# Shaping a minibinder for a SiaC family protein

Our target was a SiaC family regulatory phosphoprotein domain-containing protein from Cytophagales.

Target sequence: MKNIIITRSQNSPRICLEPETGQISIIGRSTTCYTKGVYEPVISQISTQFKNLSSIELNLSLVHLNTSSRRWICEIFGLLKEFQRKGSVIKVVWNYESDDIDMLEAGEDYEMIHELDFEYNAIHEDEFYKMLVAV

Starting minibinder: SETVELGTPEELMKELKKLGFDKIPSSLRRFRAVVKAVKGKESYPELKEAFEEFMGEVRKFLMEQLQ

The two are predicted to dock like this:
Amino acid sequence: MKNIIITRSQNSPRICLEPETGQISIIGRSTTCYTKGVYEPVISQISTQFKNLSSIELNLSLVHLNTSSRRWICEIFGLLKEFQRKGSVIKVVWNYESDDIDMLEAGEDYEMIHELDFEYNAIHEDEFYKMLVAV
Amino acid sequence: SETVELGTPEELMKELKKLGFDKIPSSLRRFRAVVKAVKGKESYPELKEAFEEFMGEVRKFLMEQLQ
């Protein structure tokens, strides 16, 4: 199995898929108008390579999600919920800037909609910025 | 495990070259020519939209080959 990286751009996040460890990470800003080319391949890959794993961890560190990105993220959670129903242990780690109320509320909305196990990490803005520039 | 980067047009072209032209679906064979044609024109919205969708199709194909 191979790890897949979709490189970040100014308006799209870094996405890393690690099937051998069950790890998925999405880091950065998702404000592009052209979300299908970023997210549809990711959803397809998750659907095929992660469907039989015993555990999956989705780690999100986002500073902004436009409307279309929010819909694609919702699709990712829906797919993970299907895996949970089939017996996979799903953990979501939602990292947000400590003063970003909107992003915290977005995470809480996703948790309520999909009923997955969310862990929330409020991260000071200086440390969040360092994480974003490291990718 | 090996890591494959599929974010940029150059990364996509690199992975397509490894497969050989004959193993690439006809609908995707024009990708290199399209990349050359759009270079420097990426700011035009309709062109960028179509190109980003084409990149998405290439990503999906390559991910299927890497399984």

Every structure and binding effect here is a computed prediction, and none was measured.

## The binder's strand and its third helix

We begin with E5L/E49K, where the predicted verdict was strongly detrimental. In the starting binder, Glu5 on the strand lay against target Ile5, and Glu49 on helix 3 against target Tyr34. The mutant had no reliable bound structure, so we could not tell which change mattered, and the start remained the parent sequence.

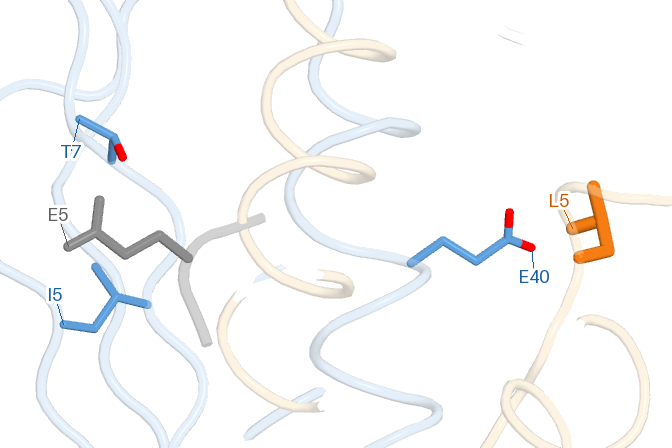
E5L overlaid on the parent's pose near target Ile5, Thr7 and Glu40, with the old side chain gray, the new one orange and target residues blue. Dashes in these pictures mark polar contacts in a single prediction; some don't hold up in repeat predictions, and the text doesn't count them.

E5L/L19Y/K60M strengthened predicted binding and became the parent sequence. Leu5 kept the contact with target Ile5, now offering a hydrocarbon partner. Lys60 had only grazed target Pro41 and Ser44, whereas Met60 settled against both, plausibly because an uncharged chain suits the proline ring. Tyr19, in helix 1, made no steady target contact, just like the leucine before it, and binder Leu66 gained target Ile4. No single mutation could claim the credit, but tolerance of Leu5 here cast suspicion on E49K in the previous design.

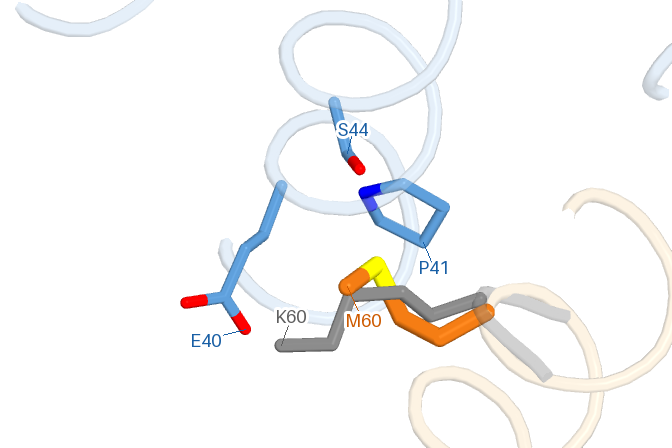
K60M beside target Glu40, Pro41 and Ser44.

After S1M/R59Y, predicted affinity was much lower, and no convincing complex emerged. The binder's terminal Ser1 had hydrogen-bonded to target Glu20. Arg59, on helix 3, had bonded to the backbone of target Gly37 while resting on Pro41. Methionine lacks serine's hydroxyl and tyrosine lacks arginine's flexible reach, so either bond may have been lost.

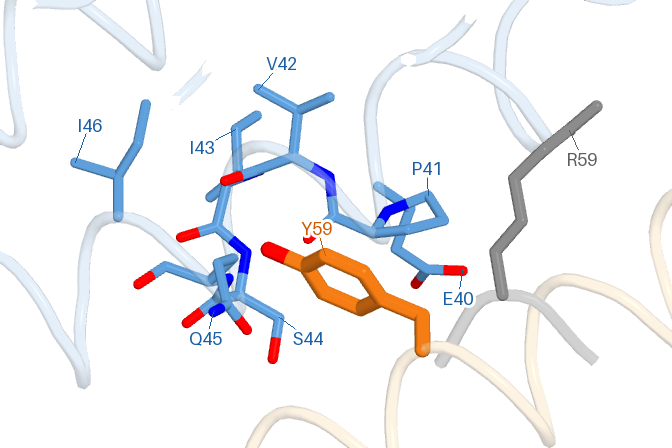
R59Y overlaid on the parent's pose, with target residues Glu40 through Ile46.

With L5D/M60K, expected affinity fell sharply. This removed the binder's hydrophobic partners for target Ile5 and Pro41, and left the binding mode unresolved. Lys60 merely restored the starting residue, but Asp5 was new, and its short, charged side chain generally suits strands poorly.

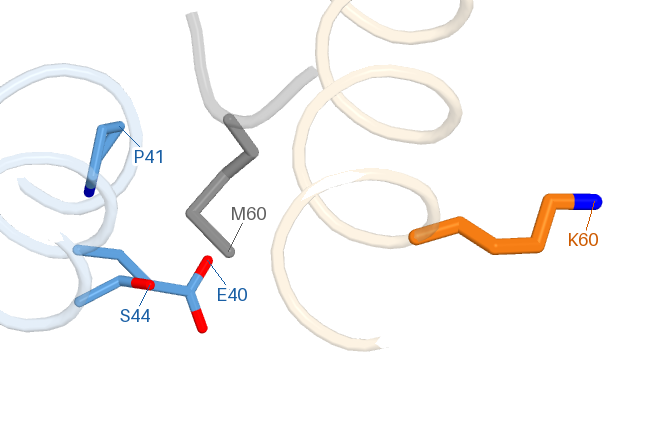
M60K overlaid on the parent's pose near target Glu40, Pro41 and Ser44.

For S1T/E52P/R59I, the predicted effect was highly unfavorable, with no dependable placement of the binder. Threonine retained a hydroxyl that might reach target Glu20. However, proline probably disturbed helix 3 where Glu52 had met target Tyr34, and isoleucine could not supply Arg59's side-chain bond to target Gly37.

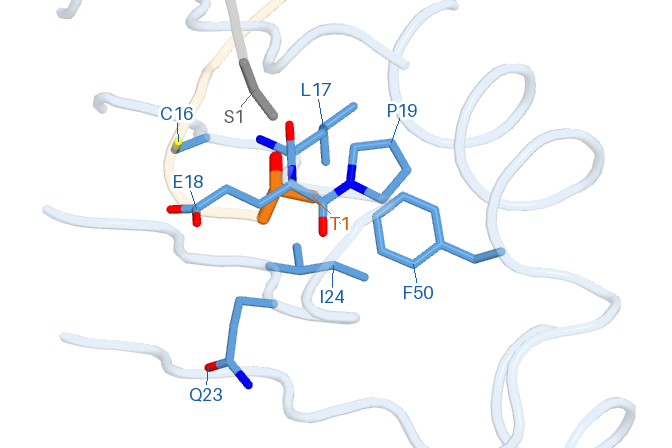
S1T overlaid on the parent's pose, with target residues including Glu18, Pro19 and Gln23.

E2Q/G56N was likewise judged very damaging to modelled binding. Binder Glu2 had formed a salt bridge with target Lys2 and backbone hydrogen bonds with Asn3; glutamine could preserve the backbone pairing but not the charge. Gly56, on helix 3, had just skimmed target Gly37 and Pro41, perhaps leaving little room for asparagine. Without a trustworthy complex, both explanations stayed tentative.

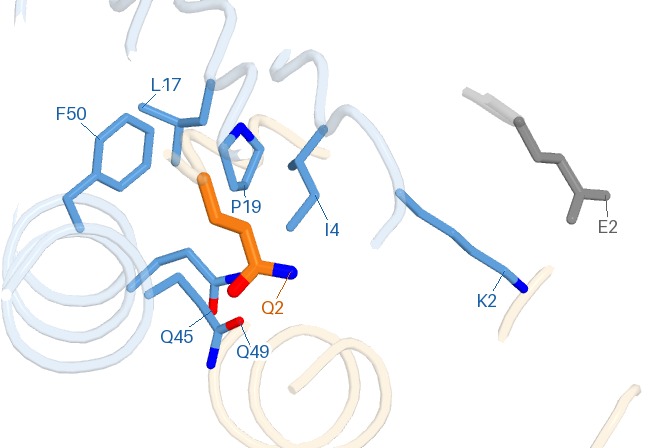
E2Q overlaid on the parent's pose, with target residues including Lys2, Ile4 and Pro19.

P45E/G56A greatly weakened predicted binding, leaving no settled pose. In the parent, Pro45 only brushed target Tyr34, so the contacts explained little. Perhaps even a methyl group at binder position 56 crowded target Gly37 and Pro41, or perhaps the proline helped shape the start of helix 3.

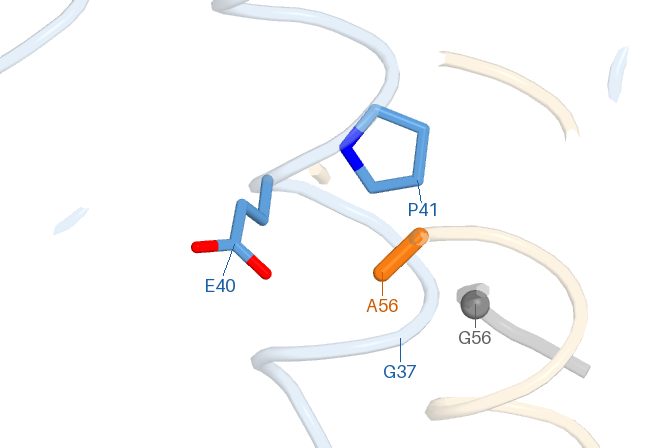
G56A overlaid on the parent's pose near target Gly37, Glu40 and Pro41.

## The binder's two ends and the target's Tyr34

After M63A/Q67R, computed affinity was far lower, and the binder's position became uncertain. Met63, late in helix 3, had bridged target Ile4, Ile6, Pro41 and Gln45, a space alanine is too small to fill. The terminal Gln67 had hydrogen-bonded to target Thr48 and leaned on Gln49, where a longer, charged arginine may have fitted badly.

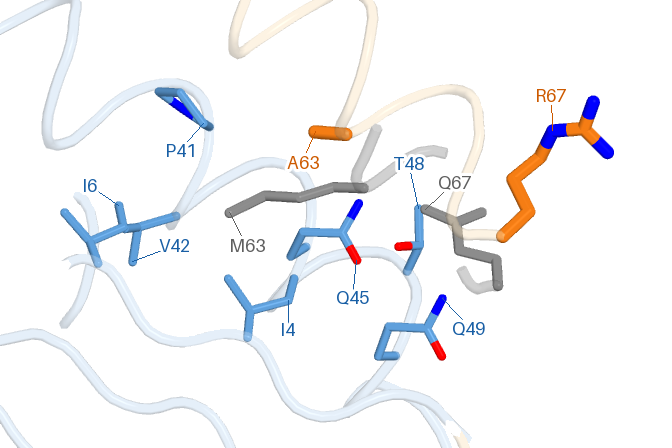
M63A/Q67R with target residues including Ile4, Ile6, Pro41, Gln45, Thr48 and Gln49.

As a result of L6N/L66Q, predicted affinity dropped steeply and no credible pose remained. Binder Leu6, just past the strand, had touched target Ile4 and paired its backbone with Ile5. Leu66, on helix 3, had covered target Lys2 and Ile4. Two polar amides presumably made poor replacements around that isoleucine.

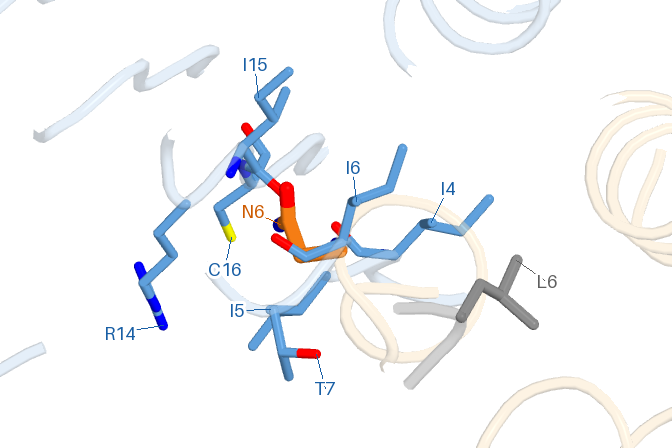
L6N overlaid on the parent's pose, with target residues including Ile4, Ile5, Ile6 and Thr7.

The forecast for V4A/L5R/E49F was also very unfavorable, with no clear binding arrangement. Binder Val4 had rested on target Lys2 and paired with the backbone of Asn3 and Ile5, and alanine favors strands less. Arg5 replaced the hydrophobic partner of target Ile5 with a charged one. Phe49 offered a ring in place of the glutamate at target Tyr34, but any benefit was invisible in this combination.

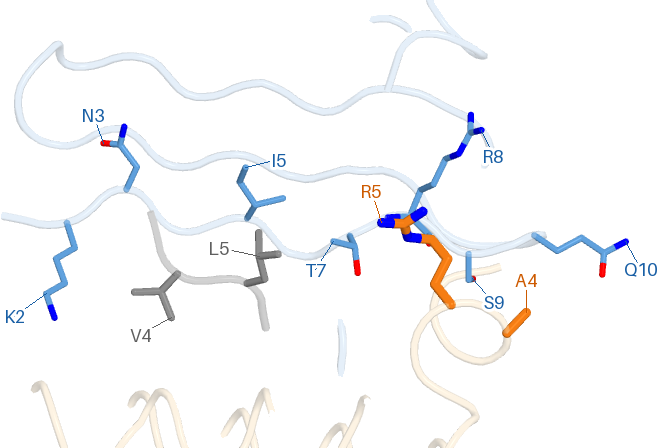
V4A/L5R overlaid on the parent's pose, with target residues including Lys2, Asn3, Ile5 and Thr7.

E2L/L6M/E52N proved strongly detrimental in the prediction and gave no reliable complex. Leu2 could not form the salt bridge to target Lys2, and Asn52 shortened the side chain that had lain on target Tyr34. Met6 stayed hydrophobic for target Ile4, though we could not establish that it was harmless.

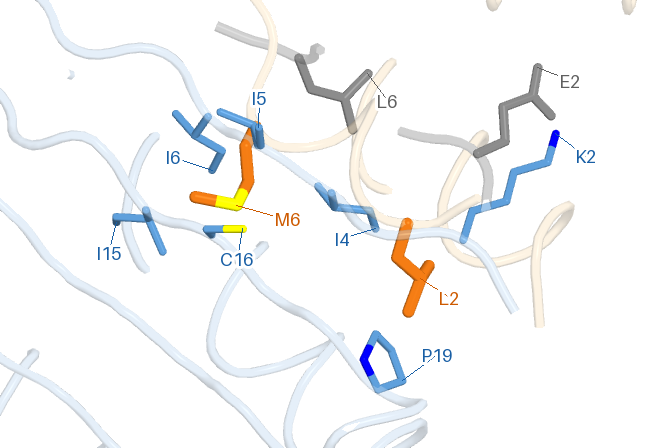
E2L/L6M overlaid on the parent's pose, with target residues including Lys2, Ile4, Ile5 and Ile6.

G7F/E52F severely weakened expected binding, and the binder found no secure position. Its Gly7, in the loop after the strand, had lightly touched target Ile5, Ile6 and Thr7, so a large ring might have crowded that spot or constrained the loop. Phe52 might in principle have stacked on target Tyr34 in place of glutamate, but nothing here supported that.

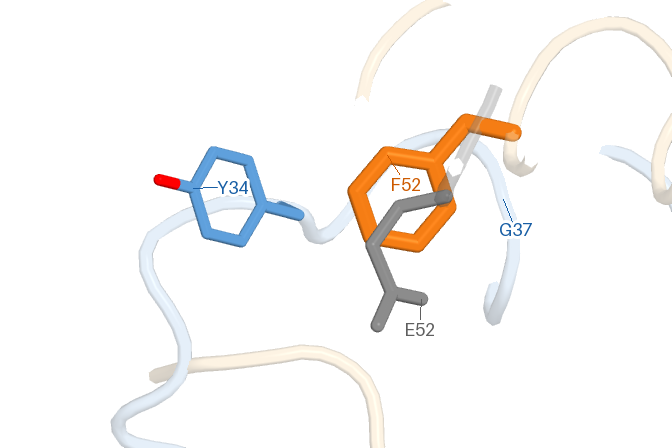
E52F overlaid on the parent's pose near target Tyr34 and Gly37.

After L6W/Q67T, modelled affinity was much lower, again without a convincing pose. Tryptophan may have been too bulky where binder Leu6 met target Ile4. Threonine may have been too short to maintain Gln67's contacts with target Thr48 and Gln49.

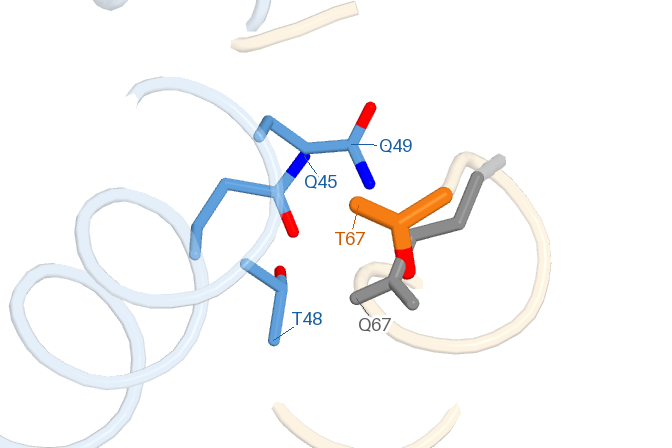
Q67T overlaid on the parent's pose near target Gln45, Thr48 and Gln49.

## The middle of helix 3

With K48E/E52Q/R59K, predicted affinity decreased drastically, and the complex was unresolved. Binder Lys48 and Glu52 had both lain against target Tyr34; one charge was now reversed and the other removed. Lys59 stayed positive but lacked the guanidinium group with which arginine can donate hydrogen bonds, possibly compromising the link to target Gly37.

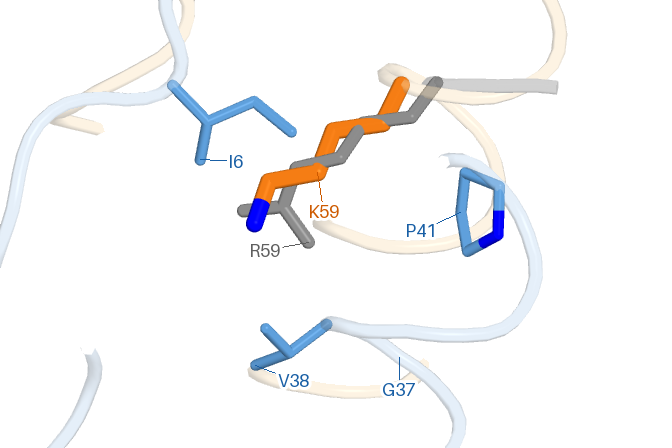
R59K with target Ile6, Gly37, Val38 and Pro41.

The predicted effect of G56A/R59Y was strongly unfavorable, with no trustworthy pose. Both mutations had appeared in earlier losing designs, and both altered the binder surface facing target Gly37 and Pro41. Crowding and a lost hydrogen bond were again plausible, but neither mutation was ever tested alone. The parent sequence still carried only E5L/L19Y/K60M.

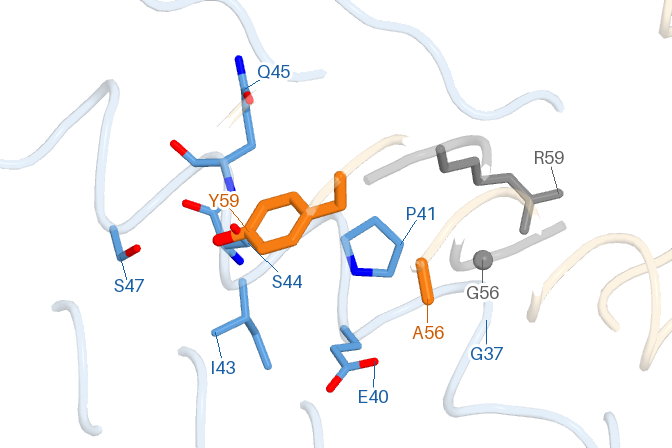
G56A/R59Y overlaid on the parent's pose, with target residues including Gly37, Glu40, Pro41 and Ser44.

## Around the binder's second helix

For P25A/S26E, the computed verdict was beneficial, and this design became the parent sequence. Neither helix 2 position contacted the target steadily, before or after. Elsewhere, binder Tyr19 gained a hydrogen bond to target Lys2, binder Lys18 came near that same positive residue, and Met63 lost its contact with target Ile6. Alanine and glutamate both favor helices, so the gain may have come indirectly through the binder's fold.

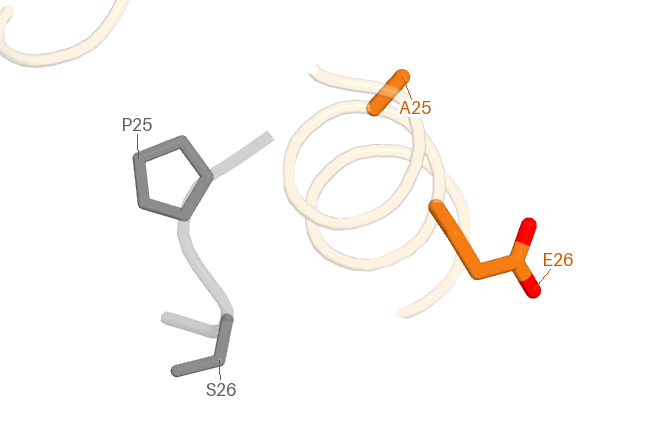
P25A/S26E with the old binder overlaid on the new pose, and no target residue close enough to draw.

K39E/L62I strengthened predicted binding further and was carried forward. Binder position 39 lay in a loop and position 62 in helix 3, and neither engaged the target steadily in either version. The contacts did not explain this gain, though altered surface charge or internal packing might have contributed.

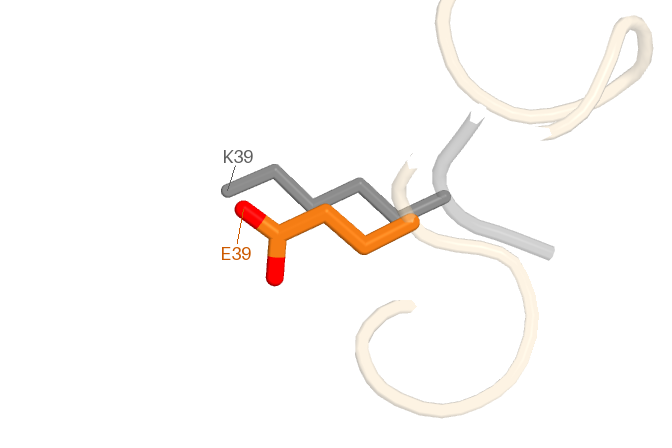
K39E, with no target residue close enough to draw.

## What the target wants

That last design was the best overall. It carried E5L/L19Y/P25A/S26E/K39E/K60M/L62I, had a confidently modelled interface, and was predicted to bind far better than the start.

Final minibinder: SETVLLGTPEELMKELKKYGFDKIAESLRRFRAVVKAVEGKESYPELKEAFEEFMGEVRMFIMEQLQ

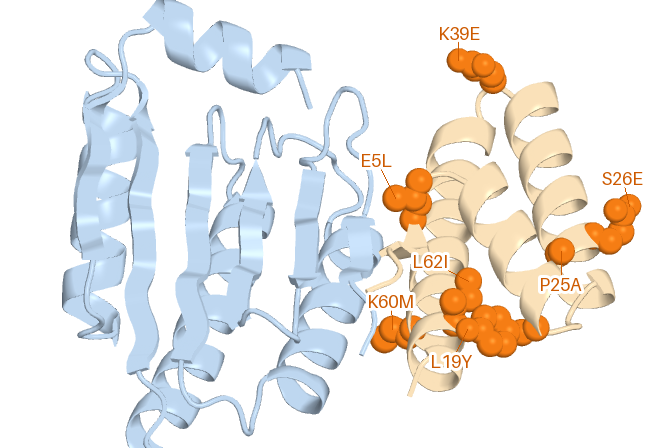
The whole final complex, with the target pale blue, the binder pale orange and side chains that differ from the start as orange spheres.

The predictions favored a binder that paired its backbone with target Asn3 and Ile5 through Glu2, Val4 and Leu6, with Thr3 packed alongside. They favored an acid at binder position 2 for target Lys2 and leucine at position 5 against target Ile5 and Thr7, while binder Glu11 hydrogen-bonded to Thr7.

Along helix 3, they favored medium-sized hydrophobic side chains: Met60 on target Glu40 and Pro41, Met63 across target Ile4, Pro41 and Gln45, and Leu66 on target Lys2 and Ile4. Long polar residues completed the surface, with binder Lys48, Glu49 and Glu52 around target Tyr34, Arg59 bonded to the Gly37 backbone, and Gln67 bonded to Gln49. Some like charges persisted, with binder Lys18 near target Lys2 and binder Glu57 near target Glu40.

Because mutations always came in groups, the warnings apply to combinations. The predictions disfavored designs that shrank the hydrophobic contacts or made them polar, added bulk at binder Leu6, Gly7 or Gly56, or replaced Glu2, Arg59, Gln67 or the residues around target Tyr34. They favored preserving that surface, adding hydrophobic contact at binder positions 5 and 60, and adjusting residues away from the interface.